# Mutating a minibinder against a sucrose phosphatase-like protein

The target was a sucrose phosphatase-like domain-containing protein from Bacillaceae, and the binder was a 77-residue minibinder.

Target sequence: MKKCFASTDSTKALICFDFDETYFPHACEKGQLEDLHAMELYLNRISRQHHVKIAWVTGSDCNSLAGKMERARLTYMPHFIAANLGTELYQLTAGGELKQIYDWKKHLPVQEEFNQLVEDLIHMLSLDGIALQPQTMHGQSSYKKNYYYFPNEDDLAEVMHRIRQAAAAAKVGLNVNACNPLAGDPDGAYDVDFIPLRTGKRAAVQFLANHCMVEPSQIYAFGDSGNDLEMLRYAGNGFLVANATEEAKQKHSQVCGTPYAAGIRTTLQHFFI

Starting binder sequence: DDFDLDELLPDPDTNTAEVNFKGHTLYIKEIPDEGTYGDDATATVTLYDENFDLIVSLDGYTLAQLDDWIRRYVASQ

Predicted structure:
Amino acid sequence: MKKCFASTDSTKALICFDFDETYFPHACEKGQLEDLHAMELYLNRISRQHHVKIAWVTGSDCNSLAGKMERARLTYMPHFIAANLGTELYQLTAGGELKQIYDWKKHLPVQEEFNQLVEDLIHMLSLDGIALQPQTMHGQSSYKKNYYYFPNEDDLAEVMHRIRQAAAAAKVGLNVNACNPLAGDPDGAYDVDFIPLRTGKRAAVQFLANHCMVEPSQIYAFGDSGNDLEMLRYAGNGFLVANATEEAKQKHSQVCGTPYAAGIRTTLQHFFI
Amino acid sequence: DDFDLDELLPDPDTNTAEVNFKGHTLYIKEIPDEGTYGDDATATVTLYDENFDLIVSLDGYTLAQLDDWIRRYVASQ
Repeated sequence: MKKCFASTDSTKALICFDFDETYFPHACEKGQLEDLHAMELYLNRISRQHHVKIAWVTGSDCNSLAGKMERARLTYMPHFIAANLGTELYQLTAGGELKQIYDWKKHLPVQEEFNQLVEDLIHMLSLDGIALQPQTMHGQSSYKKNYYYFPNEDDLAEVMHRIRQAAAAAKVGLNVNACNPLAGDPDGAYDVDFIPLRTGKRAAVQFLANHCMVEPSQIYAFGDSGNDLEMLRYAGNGFLVANATEEAKQKHSQVCGTPYAAGIRTTLQHFFI
Repeated sequence: DDFDLDELLPDPDTNTAEVNFKGHTLYIKEIPDEGTYGDDATATVTLYDENFDLIVSLDGYTLAQLDDWIRRYVASQ
């Protein structure tokens, strides 16, 4: 059974991590893992000494997370996991089990109604000349509907604008991110994910902060890409890792000094000794 | 102020041992190869200081060899 980070009766800060290419380095190089394991020891210390709670906030499902934990030889479970783009929220129990947070789950729409909204949205986009391909290799979750967009000319910005407008009109949450071939996705494609309104990484972090009675000034968030920006802006202390995408760096000025876990730990050491 | 060999055995929940010796704290993380860490078995272990900075990665060490390495390291500090 994997051990959770130390937990105390009070919570004075919440640290939220995007997982892929932020907490977890996909290459899993020896030096990256050494830095990551050092960060785990540090996070465990500050969880106890500074009453910190740790959350992973990821687009991955729980099965994918388990595989990545094994690849990185991670030792510690976080106190919270927001999986599938924050459509699923879990708390680690004292017994080491992940349990869904009921207050989050009960605010989700009826699944069949959400499925229909997304099907109608895909149909409308198809009639507008925008073909989205369902992601069959990763499967569909109950509340994260995954698609690819394959660019076919220099119309990317206009296509993304129209997808955003259509999702907004349908009152469906949208996440768009460039695919990462290291994660097994097609090169040159974009993830286009549909989620319920009022879910997503920022919404999950806001819920967890309220759940822990933590103000934004005591929220620390780390991410690597454009889909993290709303979470980072919500947090009073939002940072990009040094390996973050150039697009994200153009839109968010607080950047760690070095990539991955080493940069994260150095940044946090300015706030927690 | 000393430690015995069983203090080098990692906590099964964390795969990490903490050793306090002559004012130094070391964290030892085991990365097992194909064998189990122990007397005849070898492992890759990573040692960190009290600030979690990497000291060294030792490949193919037995428990007795790790004990000797730690004592020599601390003596050199």

The site on the target included a helical stretch bearing Glu34, His37, Ala38, Glu40, Leu41, Tyr42 and Arg45, with Arg265 and Gln269 on another helix. Loops contributed Met1, Lys3 and the segment from Arg73 to Tyr76. The surface thus mixed hydrophobic side chains with charged and polar ones.

All structures and binding outcomes described here came from computation, with no experiment behind them. Each mutant was made from the working design, meaning the best design so far, and was compared with it. The first working design was the starting binder, which could not be placed on the target with confidence.

## Tyr48Gln and Phe52His

Tyr48Gln in the binder's third strand, together with Phe52His in the following loop, lowered predicted affinity. Both mutations exchanged a large aromatic side chain for a more polar one. Neither design had a reliable pose, so no contact could explain the decline.

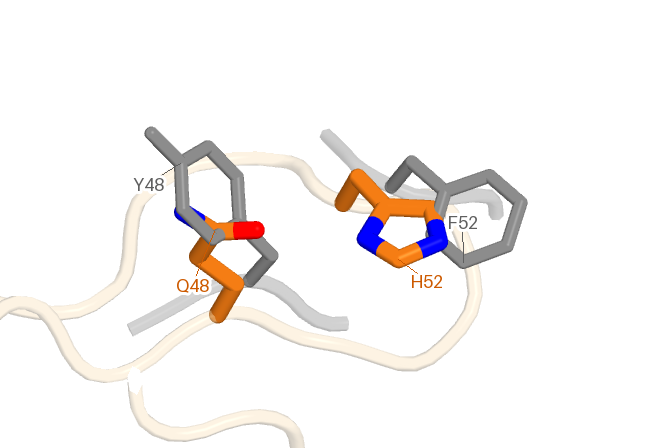
Phe52His and Tyr48Gln in an overlay with no target residue near enough to draw; close-ups show old side chains in gray, new ones in orange and any target residues in blue. Each close-up shows one of several predicted models, with close polar atoms joined by dashes; only those that persist from model to model count as bonds in the text.

## Asp13Tyr and Phe52Trp

The mutant carrying Asp13Tyr and Phe52Trp was a poorer predicted binder. These mutations added aromatic bulk to two binder loops. Large rings can bury much surface when a matching hollow exists, but here the binding mode remained unresolved.

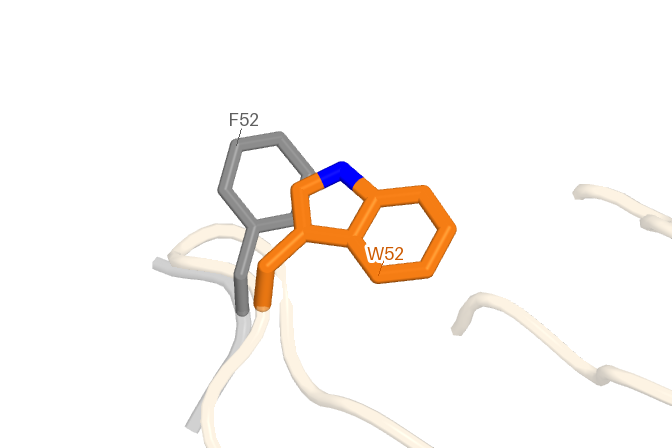
Phe52Trp in an overlay of the two designs, with no target residue in range.

## Asp13Ala and Phe52Lys

Predicted affinity fell with Asp13Ala and Phe52Lys. One binder loop lost a negative charge, while the other traded a hydrophobic ring for a flexible, positive side chain. Without a trustworthy model of the complex, the cause stayed open.

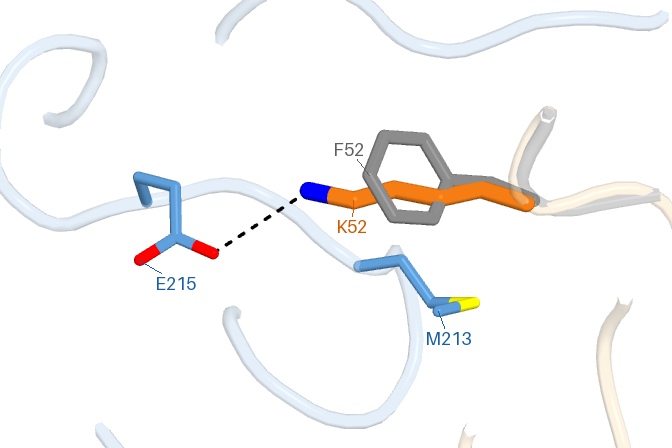
Phe52Lys in an overlay, with target Met213 and Glu215.

## Tyr27Ile and Asn51Ile

Combining Tyr27Ile in the binder's second strand with Asn51Ile in a loop gave a poorer predicted binder. Isoleucine is branched and hydrophobic, and its side chain cannot form the hydrogen bonds available to tyrosine or asparagine. The placement was too uncertain to tell whether this mattered.

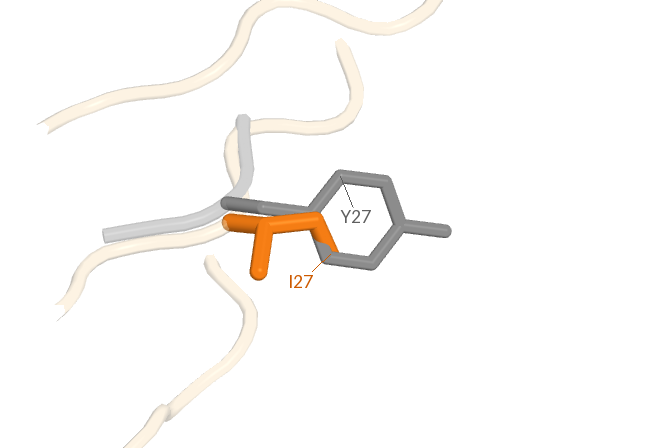
Tyr27Ile with the designs superimposed and no target residue close enough to show.

## Ile31Asp and Tyr48His

With Ile31Asp and Tyr48His, predicted affinity was lower. The mutations lay in the binder's second and third strands, respectively. Aspartate generally suits a strand less well than isoleucine, which may have contributed, but there were no dependable contacts to examine.

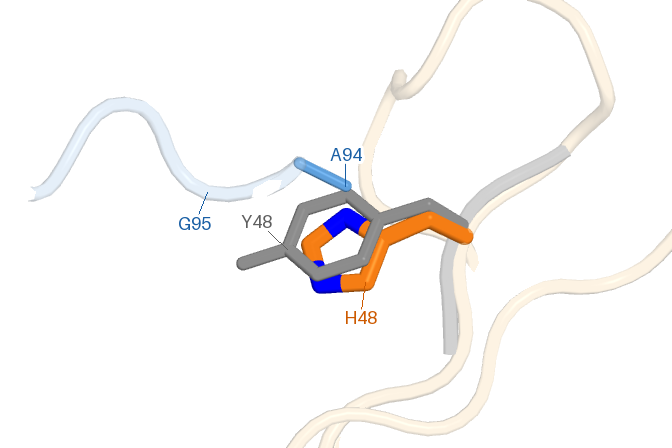
Tyr48His in an overlay, with target Ala94 and Gly95.

## Asp53Leu and Ser57Ala

Asp53Leu and Ser57Ala made the design a poorer predicted binder. They put nonpolar side chains in place of a loop carboxylate and a hydroxyl on the binder's fourth strand. The added hydrophobicity did not settle the binder into a clear position.

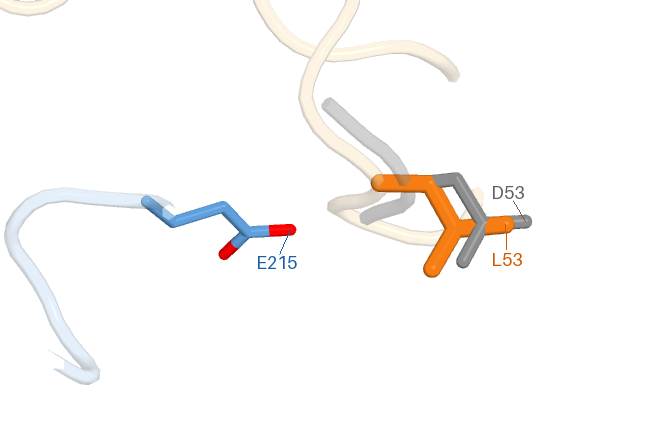
Asp53Leu and target Glu215, with the designs superimposed.

## Ile31Lys and Ser57Tyr

The pair Ile31Lys and Ser57Tyr lowered predicted affinity. The binder's second strand gained a positive charge and its fourth an aromatic ring, but no credible interface emerged to account for the result. The starting sequence remained the working design.

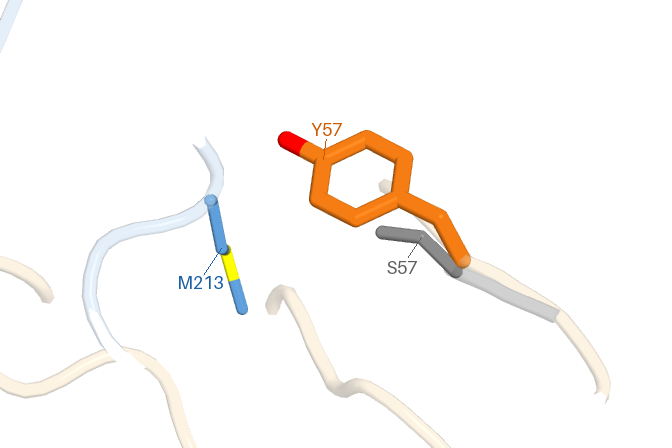
Ser57Tyr in an overlay, with target Met213.

## Asn15Leu and Gly35Asp

Predicted affinity was far higher with Asn15Leu and Gly35Asp, both in binder loops. The binder now had a defined pose. Its Leu15 only grazed target Lys2, Arg73, Leu74 and Thr75, and its Asp35 made no consistent contact.

Such light contacts hardly explained so large a gain. Leucine may have suited the edge of the interface, or replacing the flexible glycine may have restrained its loop, but the effects were not separated. Both mutations were carried into the working design.

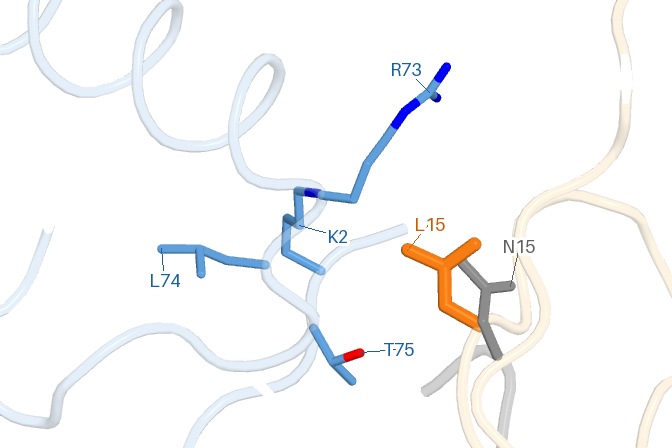
Asn15Leu with target Lys2, Arg73, Leu74 and Thr75.

## Tyr48Phe and Asn51Phe

Tyr48Phe with Asn51Phe produced a far poorer predicted binder. In the working design, binder Tyr48 hydrogen-bonded to the backbone of target Glu34 and rested against Ala38 and Leu41, while the backbone of binder Asn51 bonded to target Arg265. The mutant had no reliable pose.

Phenylalanine keeps tyrosine's ring but lacks its hydrogen-bonding hydroxyl. At position 51, it may have disfavored a loop shape that asparagine adopts easily. Either change could have been responsible.

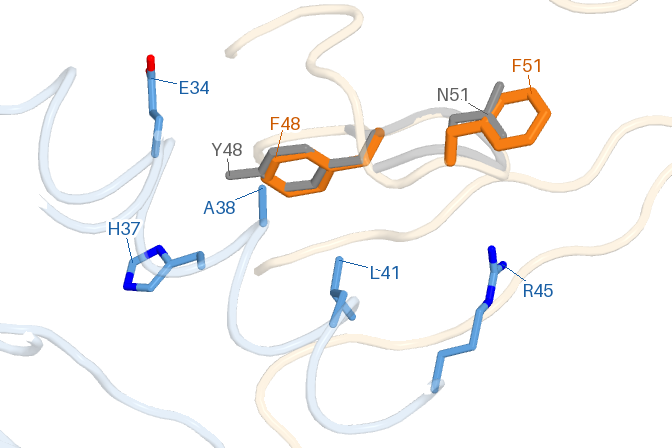
Tyr48Phe and Asn51Phe in an overlay, with target Glu34, His37, Ala38, Leu41 and Arg45.

## Ile31Asp and Glu50Trp

Ile31Asp and Glu50Trp sent predicted affinity far lower. Binder Ile31 had lain against target Arg73, and the backbone of binder Glu50 had hydrogen-bonded to target Arg45. Afterward, the binder's position was uncertain. An aspartate near an arginine might look attractive, but arginine also offers a hydrocarbon stem for packing, which isoleucine may have suited better. The bulky tryptophan could equally have disturbed its loop.

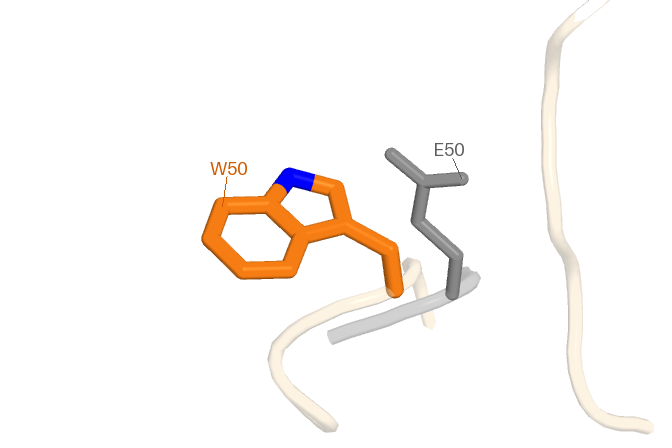
Glu50Trp, with no target residue near enough to draw.

## Tyr48Asn and Asp53Glu

The Tyr48Asn and Asp53Glu mutant was a much poorer predicted binder, and it could not be placed reliably. Asparagine was probably too short to reproduce the reach of binder Tyr48 to target Glu34, Ala38 and Leu41. Binder Asp53 had formed a salt bridge with target Arg265, and glutamate kept that charge on a longer arm. The change at 48 was chemically more drastic, though its share of the loss was not isolated.

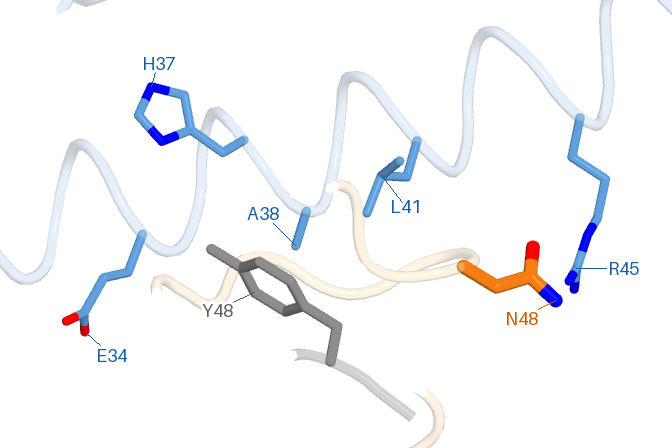
Tyr48Asn in an overlay, with target Glu34, His37, Ala38, Leu41 and Arg45.

## Glu30Arg and Asp53Asn

Glu30Arg and Asp53Asn yielded a far better predicted binder. Position 30, on the binder's second strand, had no persistent target contact before or after. At position 53, the salt bridge to target Arg265 gave way to a glancing touch. The gains appeared elsewhere: binder Thr16 now packed against target Leu41 and hydrogen-bonded to Tyr76, and the backbone of binder Asn51 bonded to target Gln269.

Both mutations made the binder less negative, and together they may have let it seat more favorably. A design could evidently lose a salt bridge and still gain predicted affinity. Both mutations joined the working design.

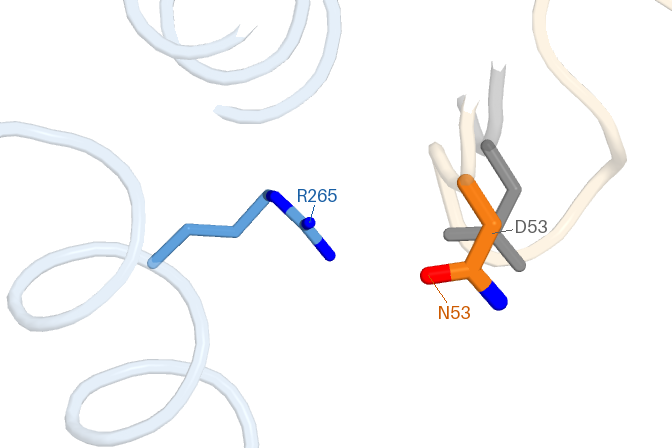
Asp53Asn with target Arg265.

## Leu15Asn and Asn53Asp

Predicted affinity dropped sharply with Leu15Asn and Asn53Asp, which restored two starting residues. Binder Leu15 had brushed target Met1 and Thr75, and binder Asn53 had brushed target Arg265. Neither replacement held a contact, so the earlier salt bridge did not return. The pose shifted, and binder Tyr27 lost its hydrogen bond to target Arg45.

Binder Arg30 and Asp35 were still present and were therefore not sufficient to keep the full gain. Leu15, Asn53 or both seemed to matter more than their faint contacts suggested.

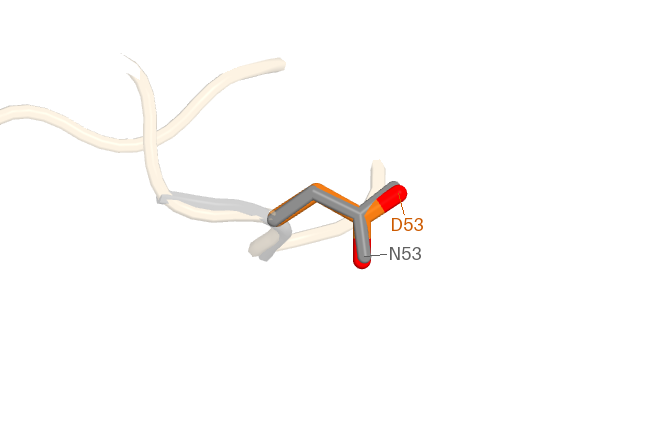
Asn53Asp in an overlay of the two designs, with no target residue in range.

## Tyr27Thr and Lys29Tyr

Tyr27Thr and Lys29Tyr, both on the binder's second strand, gave a far poorer predicted binder. Thr27 kept Tyr27's packing against target Leu41 but lost the hydrogen bond to Arg45. Binder Lys29 had leaned on target His37 and hydrogen-bonded to Thr75 and the backbone of Arg73. Tyr29 preserved these contacts, adding packing against target Leu41 and Thr75 and hydrogen bonds to Glu40 and the Thr75 backbone.

Elsewhere, binder Thr16 gained a hydrogen bond to target Lys3 but lost its packing with Thr75 and its bond to Tyr76. The backbone of binder Asn51 also let go of target Gln269. Richer contacts at one position apparently did not make up for the losses around it.

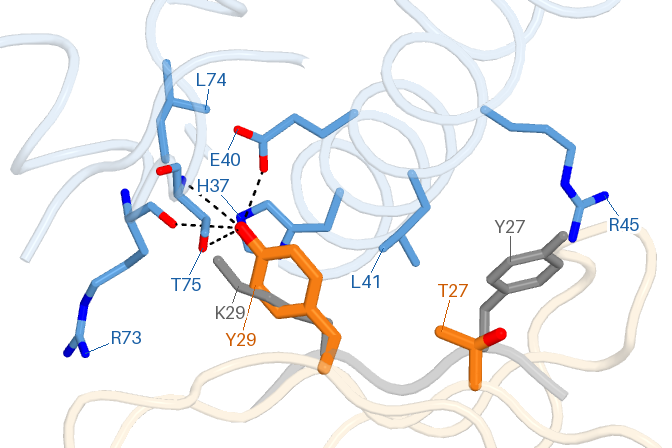
Lys29Tyr and Tyr27Thr with target His37, Glu40, Leu41, Arg45, Arg73, Leu74 and Thr75.

## Phe52Trp and Asn53Phe

With Phe52Trp and Asn53Phe, predicted affinity was much lower. Binder Phe52 had nestled among target Leu41, Tyr42, Arg45 and Arg265, with its backbone hydrogen-bonded to Arg265, which binder Asn53 only skimmed. The mutant had no clear binding mode. Enlarging two adjacent side chains may have overcrowded a closely fitted loop.

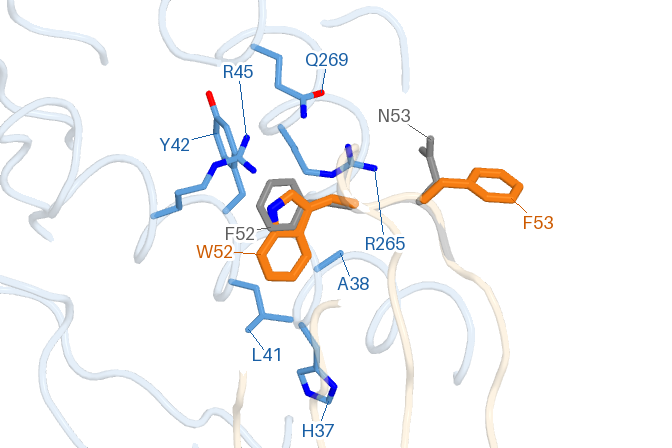
Phe52Trp and Asn53Phe in an overlay, with target residues including Leu41, Tyr42, Arg45, Arg265 and Gln269.

## Leu15Phe and Phe52Trp

A far poorer predicted binder resulted from Leu15Phe and Phe52Trp. The light touch of binder Leu15 on target Met1 and Thr75, and the extensive packing of binder Phe52, gave way to an uncertain pose. Tryptophan at 52 had now accompanied a decline with three different partners. This suggested that its larger ring fitted badly, although it was never tested alone.

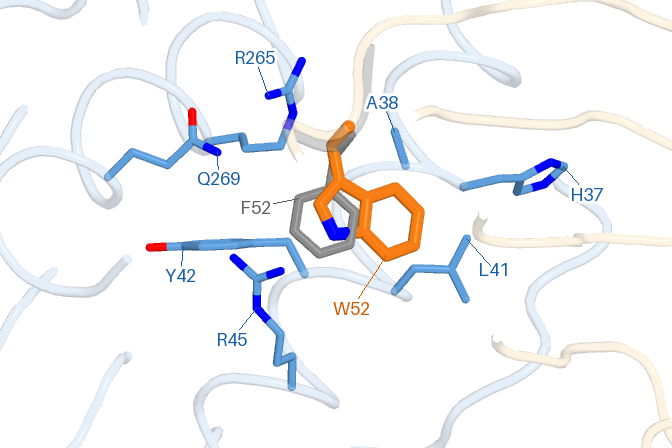
Phe52Trp in an overlay, with target His37, Ala38, Leu41, Tyr42, Arg45, Arg265 and Gln269.

## Asp13Asn and Phe52Val

Asp13Asn and Phe52Val left predicted affinity far lower, and the binder lost its defined placement. Binder Asp13 had rested against target Met1, and asparagine kept its size while removing its charge. Valine at 52 remained hydrophobic but was probably too small to span target Leu41, Tyr42, Arg45 and Arg265 as phenylalanine had. A contribution from position 13 could not be excluded.

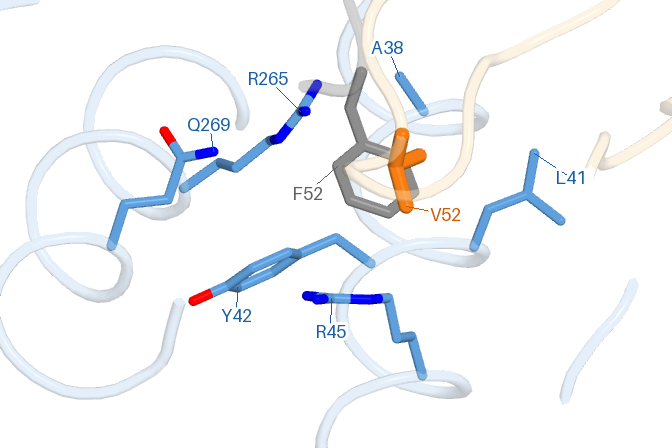
Phe52Val with target Ala38, Leu41, Tyr42, Arg45, Arg265 and Gln269.

## The final design

The best design overall carried Asn15Leu, Glu30Arg, Gly35Asp and Asp53Asn. It was a far better predicted binder than the start, with a confidently modelled interface.

Final binder sequence: DDFDLDELLPDPDTLTAEVNFKGHTLYIKRIPDEDTYGDDATATVTLYDENFNLIVSLDGYTLAQLDDWIRRYVASQ

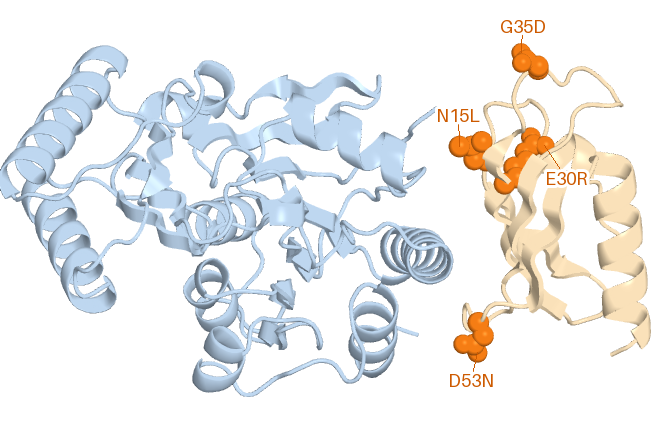
The whole final complex, with the target in pale blue, the binder in pale orange and the side chains that differ from the start as orange spheres.

## What this target wants from a binder

The predictions favored aromatic side chains gathered around target Leu41. Binder Phe52 packed there and against Tyr42, Arg45 and Arg265. Binder Tyr27 and Tyr48 combined packing with hydrogen bonds, to target Arg45 and the Glu34 backbone respectively. Along the target loop from Arg73 to Tyr76, the favored binder offered a small hydroxyl-bearing Thr16, a long hydrogen-bond donor in Lys29 and a hydrophobic Ile31. The binder backbone from 50 to 52 bonded to target Arg45, Arg265 and Gln269, so that loop's shape probably mattered too.

At the margins, the predictions favored leucine at binder position 15 and neutral asparagine at 53, alongside Arg30 and Asp35, whose separate contributions were unknown. They disfavored every mutant that replaced Tyr27, Ile31, Tyr48 or Phe52, whether position 52 became larger, smaller or more polar. Because mutations came in pairs, these were patterns and not proofs about single residues. The course best supported by the predictions was to preserve the aromatic core, avoid extra bulk in the loop from 50 to 53, and tune the residues around them.